Side-chain changes in a minibinder against a Flavobacterium fasciclin domain protein

The target was a fasciclin domain-containing protein from an unclassified Flavobacterium: MKPTYSFFATVCLSLFLATTTYAQKQNVLAGAAADQNTSEFAAKAREAGLAHLLSGKGSFTIFAPTNSHFNAGSAKGDALRSMVSYYIVPGKIDSAVLARDIEDGSGRAIYTSLEGGKLWAMKEGNRFVIKDEKGNTVTIKEADHYMSNGVIHQLDGVALQQ

The starting binder was a helical design of 84 residues: SKEDIYERFEPVIDRIKEFDPENAEFYQGILDYFRFLVDKGNPKAMLVTQQFLMQVLKDDGDTEENRRAIAETAEAAREAAEYI

Folding the sequences together gives this model.
């Protein structure tokens, strides 16, 4: 019997892969910033002063608008914070949780955003739809972008309004 | 007044920071969030912030610091309800 280089290489590779995988998981704000589709939203969330909150304890869900449909305009201070925080819900609400909550709510789930306003989730065929307080509806285009402290769902369509 | 509302919640956060100083930036974020809700005129700013903080701490895990922070937050919520 002899120890082989294959055994030591496997152990070292496993440790390297585990370390690399662990180091790649970012929080929800960093994940949104790193994605070319949501980088504008993430930049405005940082400008609004949300970084400490979104990098701390607990978990969050971001219903992230794409850059092509997100325009903060000249909004600053509290107006910017209101605009950005409406897209964020406390808790890890992945697609499985969305589906369960919609079923339990007889076809719709209700969430309170960090802004304090409501968002409604529904199913449209095999897709999830988010409705805002102005009655706009937006489809979740890419769901379940898992991050270290939650999940990002990328939206397709108009900006959410409270 | 806004100053009275701030004075009710800020000491709670300050006490939590004393026994959980490694998370002081997070707790400052909670205080900033509270002030944001007050400044936009949310009449339930205290209740909303306290419920949010307690949910986050429960989701974070069962640690001595989290249990103490939940207890501090719940005590402040009961005191606020008594003044209504």
């Amino acid at each position: 019997m002899k120890p082989t280089y294959s055994f030591f290489a496997t152990v070292c590779l496993s440790l390297f892969l585990a370390t690399t995988t662990y180091a790649q998981k970012q929080n929800v704000l960093a994940g949104a910033a790193a994605d070319q589709n949501t980088s504008e939203f993430a930049a405005k969330a940082r400008e609004a002063g949300l970084a400490h909150l979104l990098s701390g304890k607990g978990s969050f869900t971001i219903f992230a608008p794409t850059n092509s449909h997100f325009n903060a305009g000249s909004a600053k201070g509290d107006a910017l914070r209101s605009m950005v925080s409406y897209y964020i819900v406390p808790g890890k609400i992945d697609s499985a949780v969305l589906a369960r909550d919609i079923e339990d709510g007889s076809g719709r789930a209700i969430y309170t955003s960090l802004e304090g306003g409501k968002l409604w989730a529904m199913k449209e065929g095999n897709r999830f739809v988010i409705k805002d307080e102005k009655g706009n509806t937006v489809t979740i285009k890419e769901a379940d972008h898992y991050m270290s402290n939650g999940v990002i769902h990328q939206l397709d369509g108009v900006a959410l309004q409270q | 007044s806004k100053e009275d509302i701030y004075e009710r919640f800020e000491p709670v956060i300050d006490r939590i920071k004393e026994f959980d100083p490694e998370n002081a930036e997070f707790y400052q974020g909670i205080l900033d969030y509270f002030r944001f809700l007050v400044d936009k005129g949310n009449p339930k700013a205290m209740l909303v912030t306290q419920q949010f903080l307690m949910q986050v701490l429960k989701d974070d895990g069962d640690t001595e610091e989290n249990r103490r922070a939940i207890a501090e937050t719940a005590e402040a919520a009961r005191e606020a309800a008594e003044y209504i």

The site combined nonpolar target residues (L53, F60, P90 and L114) with charged ones such as K57, R81 and E115. The binder met it mainly through its second and third helices. All structures, and all verdicts on binding, were computed rather than measured. Each candidate was compared with the reference, the best design up to that point. Throughout, changed residues are the binder's, and the partners they touch are the target's.

The first candidate combined K40N and F52L. K40, in helix 2, had formed a salt bridge and a backbone hydrogen bond with E115, while F52, in helix 3, had covered L53, F60, P90 and L114. The prediction was that binding rose sharply, and this became the reference. N40 hydrogen-bonded to D78, and L52 kept all its partners but L53. The new polar pairing may have helped, but neither change was tested alone.

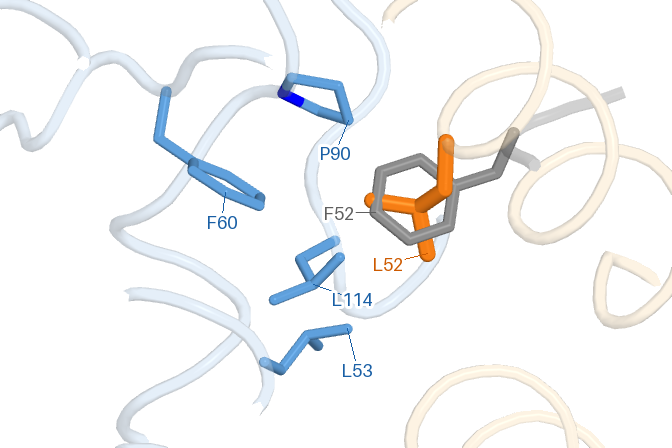
F52L beside target L53, F60, P90 and L114, with the old side chain gray, the new one orange and target residues blue. Throughout, dashed lines are the polar contacts of just the one model drawn; the text counts only contacts that most of the models share.

Next came E25L in helix 2 and E75A in helix 4, where neither glutamate had a lasting partner. This form was predicted to grip the target far less tightly and was dropped. L25 reached H52, and binder D59 and D60 each lost a contact, but these shifts did not clearly explain so large a loss.

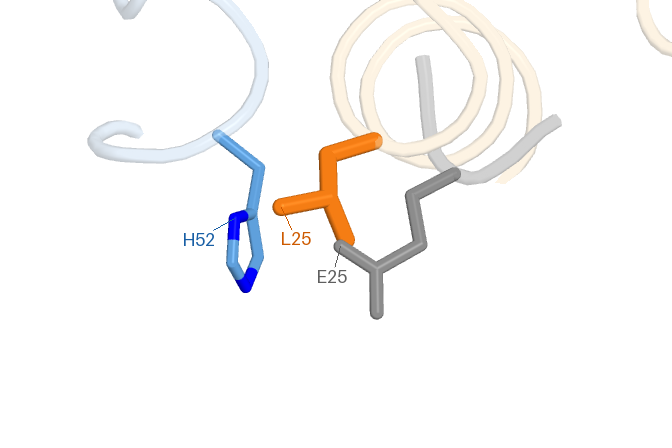
E25L beside target H52.

Y33F removed the hydroxyl from a helix 2 tyrosine that lay against L50, L53, R81 and L114 and hydrogen-bonded to S85 and the L114 backbone. Bearing this change, the binder was expected to bind much less strongly. The ring kept its neighbours but lost both hydrogen bonds, which apparently mattered in this version of the interface.

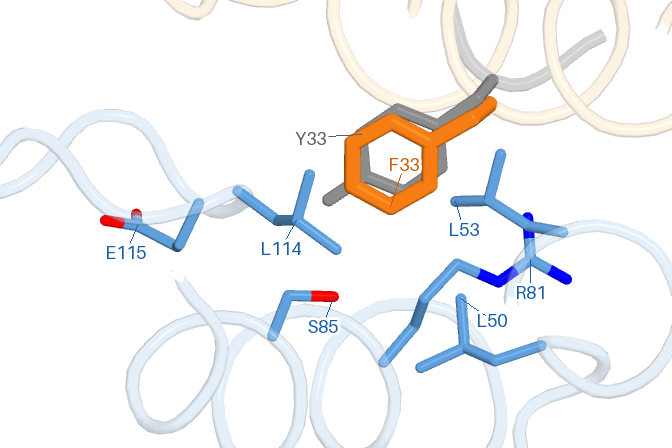
Y33F among target L50, L53, R81, S85 and L114.

N42D and D59P altered a loop asparagine bonded to the E115 backbone and a helix 3 aspartate that touched G58 and bonded to S59. The variant was modelled as far less able to bind, and it could not be placed reliably on the target. Proline may have disturbed the helix, or D42 may have repelled E115.

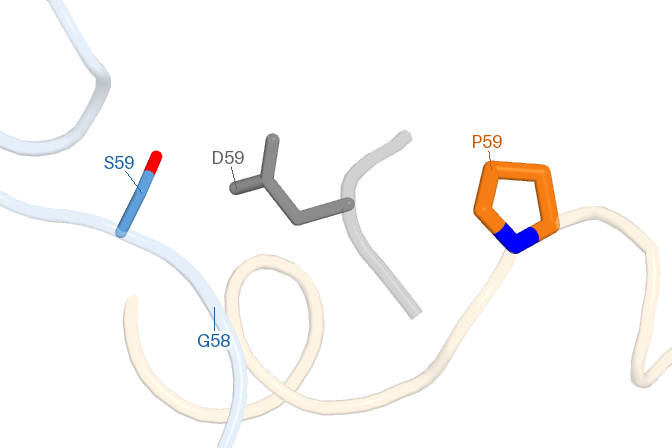
D59P, overlaid on the reference pose, beside target G58 and S59.

V48H and N66G replaced a helix 3 valine resting on L114 and a helix 4 asparagine bonded to K57. All told, predicted binding was much weaker. H48 lay against T112 and G116 instead, G66 held no partner, and binder Y33 lost its bond to target S85. Either change could have been responsible.

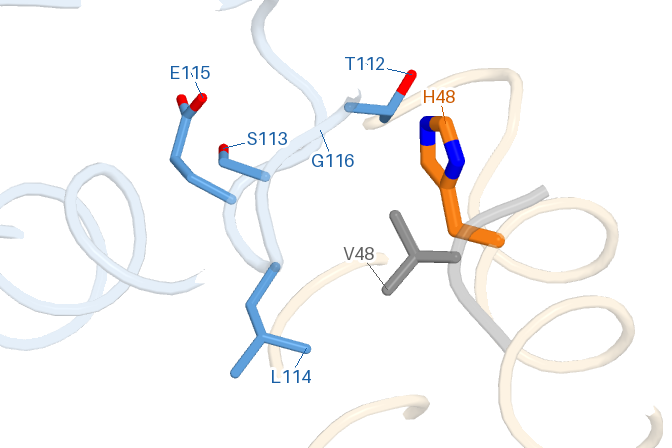
V48H beside target T112, L114 and G116.

F36N and N40K both fell in helix 2, where F36 had leaned on D78 and R81 and N40 had bonded to D78. As a result of the pair, much computed affinity was lost. No dependable bound arrangement emerged, perhaps because a broad ring contact and a neighbouring hydrogen bond were given up together.

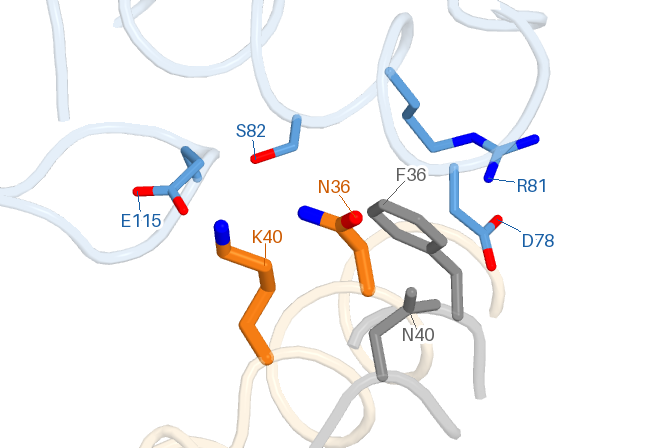
F36N and N40K near target D78, R81, S82 and E115.

V48E and V56I exchanged two helix 3 valines that touched L114 and K57, respectively. The computed verdict was that binding fell steeply. E48 met T112 in place of L114, and I56 only grazed K57. A carboxylate probably suited the nonpolar L114 poorly, although its effect was not isolated.

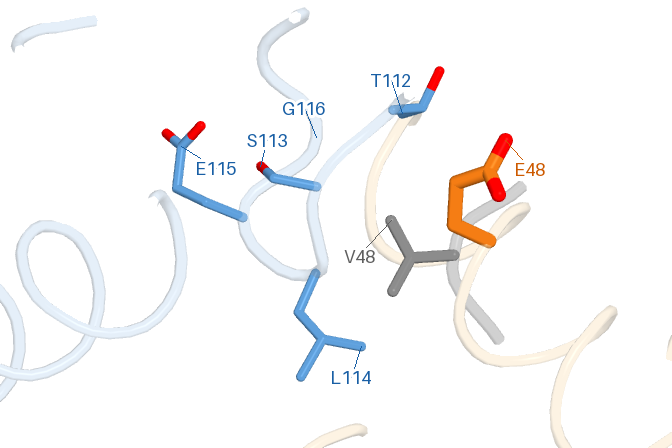
V48E beside target T112 and L114.

A45G removed a methyl group from helix 3, at a position with no persistent target contact. This form was predicted to grip more tightly and became the reference. G45 lightly brushed L114, E115 and G116, while binder F26 gained contact with target L53. The smaller residue may have let the helix settle more comfortably against the target loop.

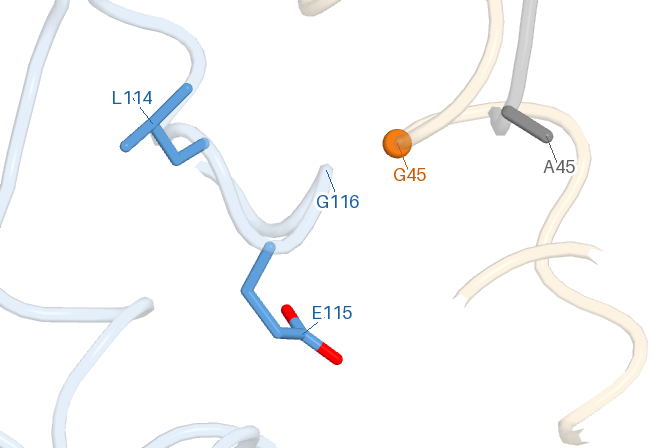
A45G beside target L114, E115 and G116.

F26I and K44E changed a helix 2 ring lying on L53 and K57 and a helix 3 lysine touching G116. With both changes, the binder was expected to bind far less strongly. I26 shifted to S55 and G56, while E44 stayed on G116. Lost cover over L53 and an added negative charge near target E115 were both plausible causes.

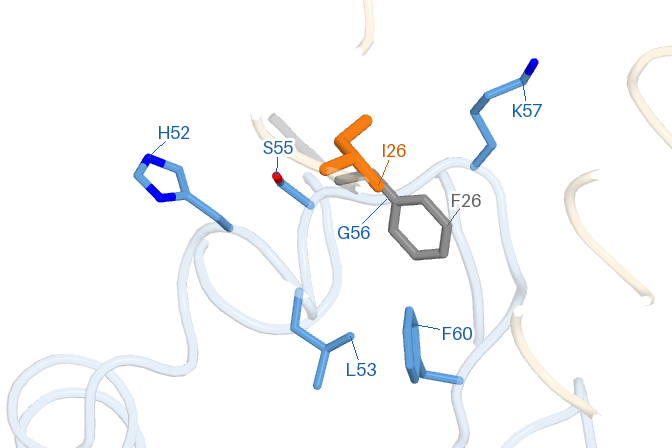
F26I near target L53, S55, G56 and K57.

D20Y and G29N replaced a loop aspartate salt-bridged to K57 and a helix 2 glycine that scarcely reached H52 and L53. The pair left the binder less able to bind, by prediction. N29 touched both neighbours and bonded to the H52 backbone, but Y20 found no stable partner. The lost salt bridge may have outweighed the gain.

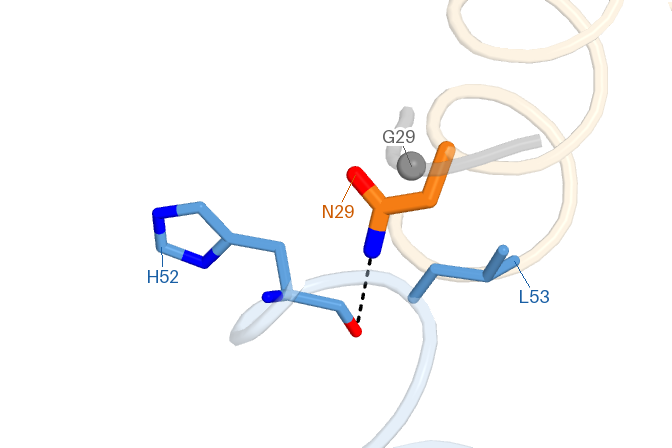
G29N beside target H52 and L53.

E25D and F36Y were conservative changes in helix 2, where E25 now touched H52 and S55, and F36 touched D78, R81 and S82. Overall, the variant was computed to bind about as well, and the reference stood. D25 kept only H52, while Y36 retained its partners and added a bond to the S82 backbone. The effects may have been small or may have cancelled.

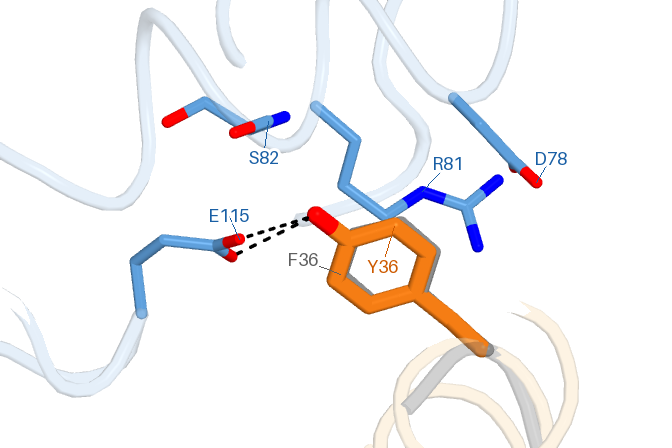
F36Y beside target D78, R81 and S82.

Y33H and N42V altered the tyrosine bonded to S85 and the L114 backbone, and the asparagine bonded to the E115 backbone. The result was a large loss of predicted affinity. H33 kept the L114 bond and gained one to R81, but no longer reached L50 or S85. V42 had no regular partner, and binder N40 let go of target D78. Both the smaller ring and the lost polar contacts could have contributed.

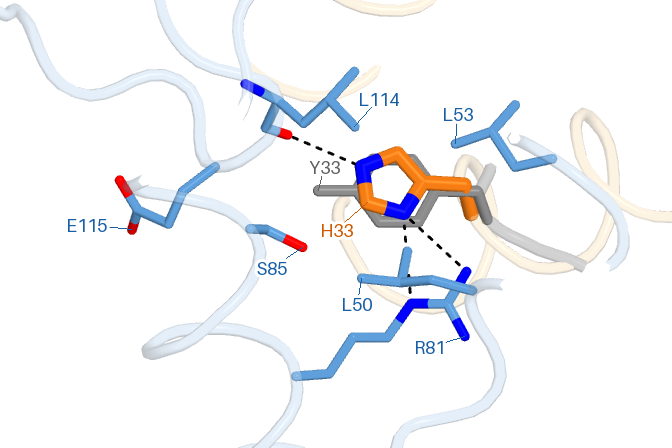
Y33H among target L50, L53, R81, S85 and L114.

I30R was paired with Y33F in helix 2, where both original residues lay on L53. The calculation called binding far lower and gave no trustworthy placement. Arginine probably fitted the nonpolar surface badly, but Y33F had already fared poorly alone, so the blame could not be assigned.

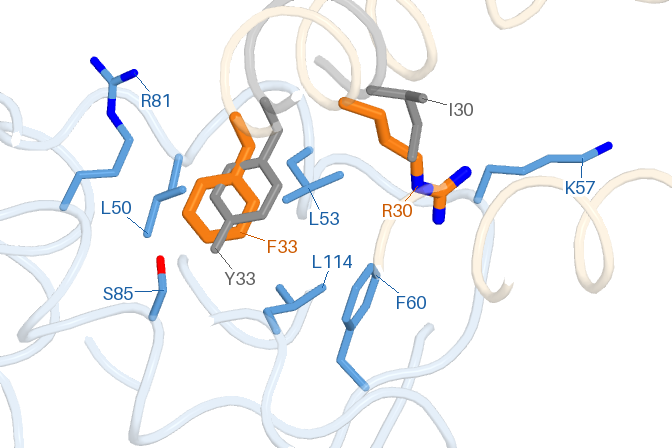
I30R and Y33F, overlaid on the reference pose, near target L53, F60, S85 and L114.

E25L was then tried alone, replacing the glutamate that touched H52 and S55. This form was predicted to grip about as tightly and was not adopted. L25 kept only H52. Such tolerance suggested that the earlier loss with E25L and E75A arose from E75A or the combination, although the reference had since changed.

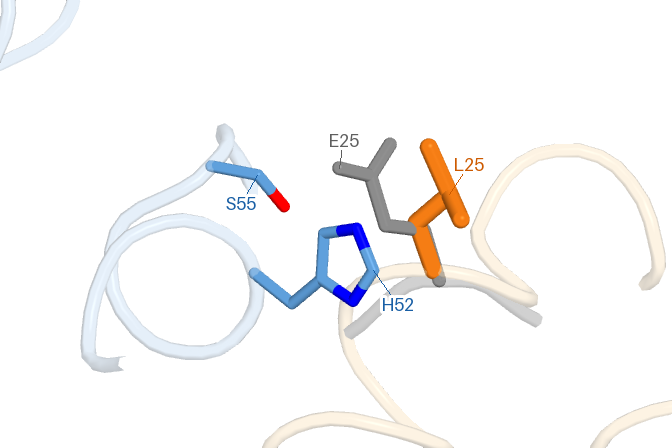
E25L beside target H52 and S55.

I30W and V56W put tryptophans where smaller side chains had met L53 and K57, respectively. Carrying both, the binder was modelled as binding much less strongly. W30 spread over L53, F60 and L114 and bonded to the L53 backbone, while W56 touched K57 and G58. Binder L52 lost target F60, suggesting that the added bulk displaced existing packing.

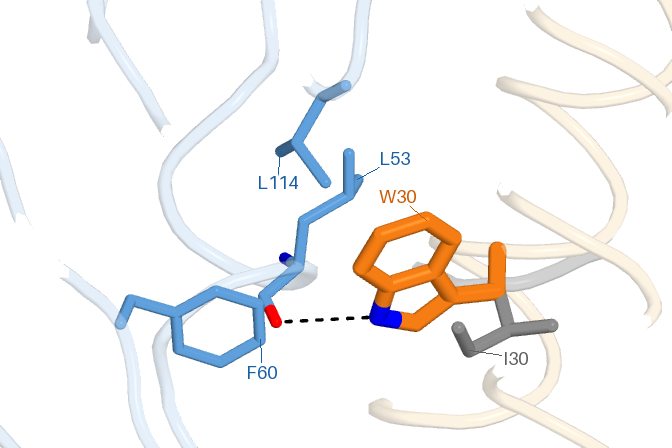
I30W beside target L53, F60 and L114.

V48W enlarged the valine that now sat among P90, T112 and L114. The change was expected to leave the binder far less able to bind. W48 touched L53, P90 and L114 and bonded to the L114 backbone, but lost T112. Together with the histidine and glutamate candidates, this suggested a space best suited to a compact nonpolar residue.

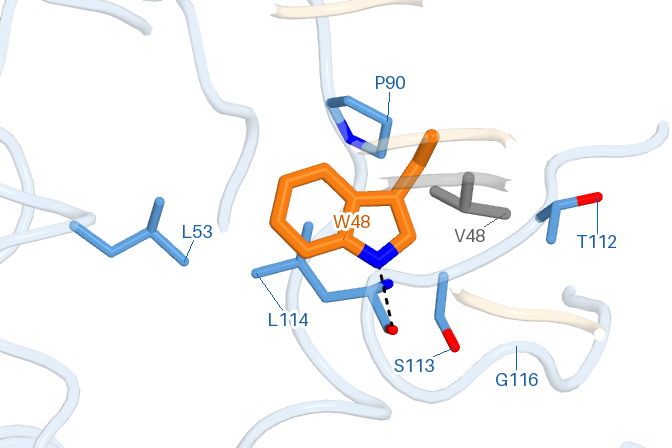
V48W among target L53, P90, T112 and L114.

Y33F was combined with L52F, which restored the starting residue at 52. Y33 still held its bonds to S85 and the L114 backbone, while L52 touched only F60. All told, the variant was predicted to bind more strongly and became the reference. F33 kept the tyrosine's packing without its hydrogen bonds, F52 spanned G58, F60 and P90, and binder Y27 gained a bond to target K57. Fuller packing at 52 may have offset the missing hydroxyl or altered the fit at 33, but L52F was not tested alone.

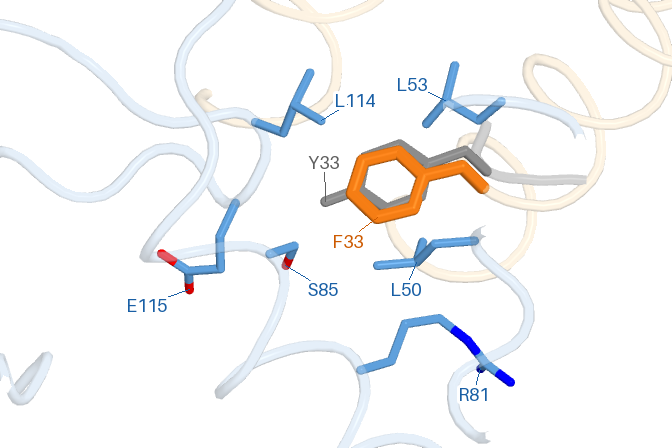
Y33F among target L50, L53, R81, S85 and L114.

This was the best design overall, carrying Y33F, K40N and A45G, and it was predicted to bind far better than the start: SKEDIYERFEPVIDRIKEFDPENAEFYQGILDFFRFLVDNGNPKGMLVTQQFLMQVLKDDGDTEENRRAIAETAEAAREAAEYI

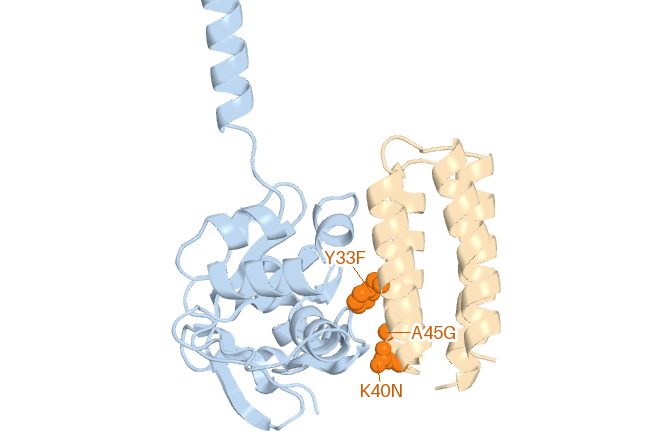
The final complex, with the target pale blue, the binder pale orange and the side chains that differ from the start as orange spheres.

Against this target, the predictions favored aromatic binder residues at 26, 33 and 52 over the nonpolar surface of L50, L53, F60, P90 and L114. They also favored a compact valine at 48 and glycine at 45, next to the target's L114 to G116 stretch. The choice at 33 depended on context: tyrosine was preferred alongside L52, and phenylalanine did well only alongside F52. Position 36 appeared to accept either ring, and position 25 was tolerant.

Around that core, the favored design paired binder N40 with target D78, binder N42 with the target's E115 backbone, and binder D20 and D60 with target K57, although none of these pairings was tested singly. The predictions argued against bulk at 48 and, less certainly because the changes came in pairs, against charge or bulk at 30, smaller replacements for the interface rings, and proline at 59. Additional contacts alone were no assurance of better predicted binding.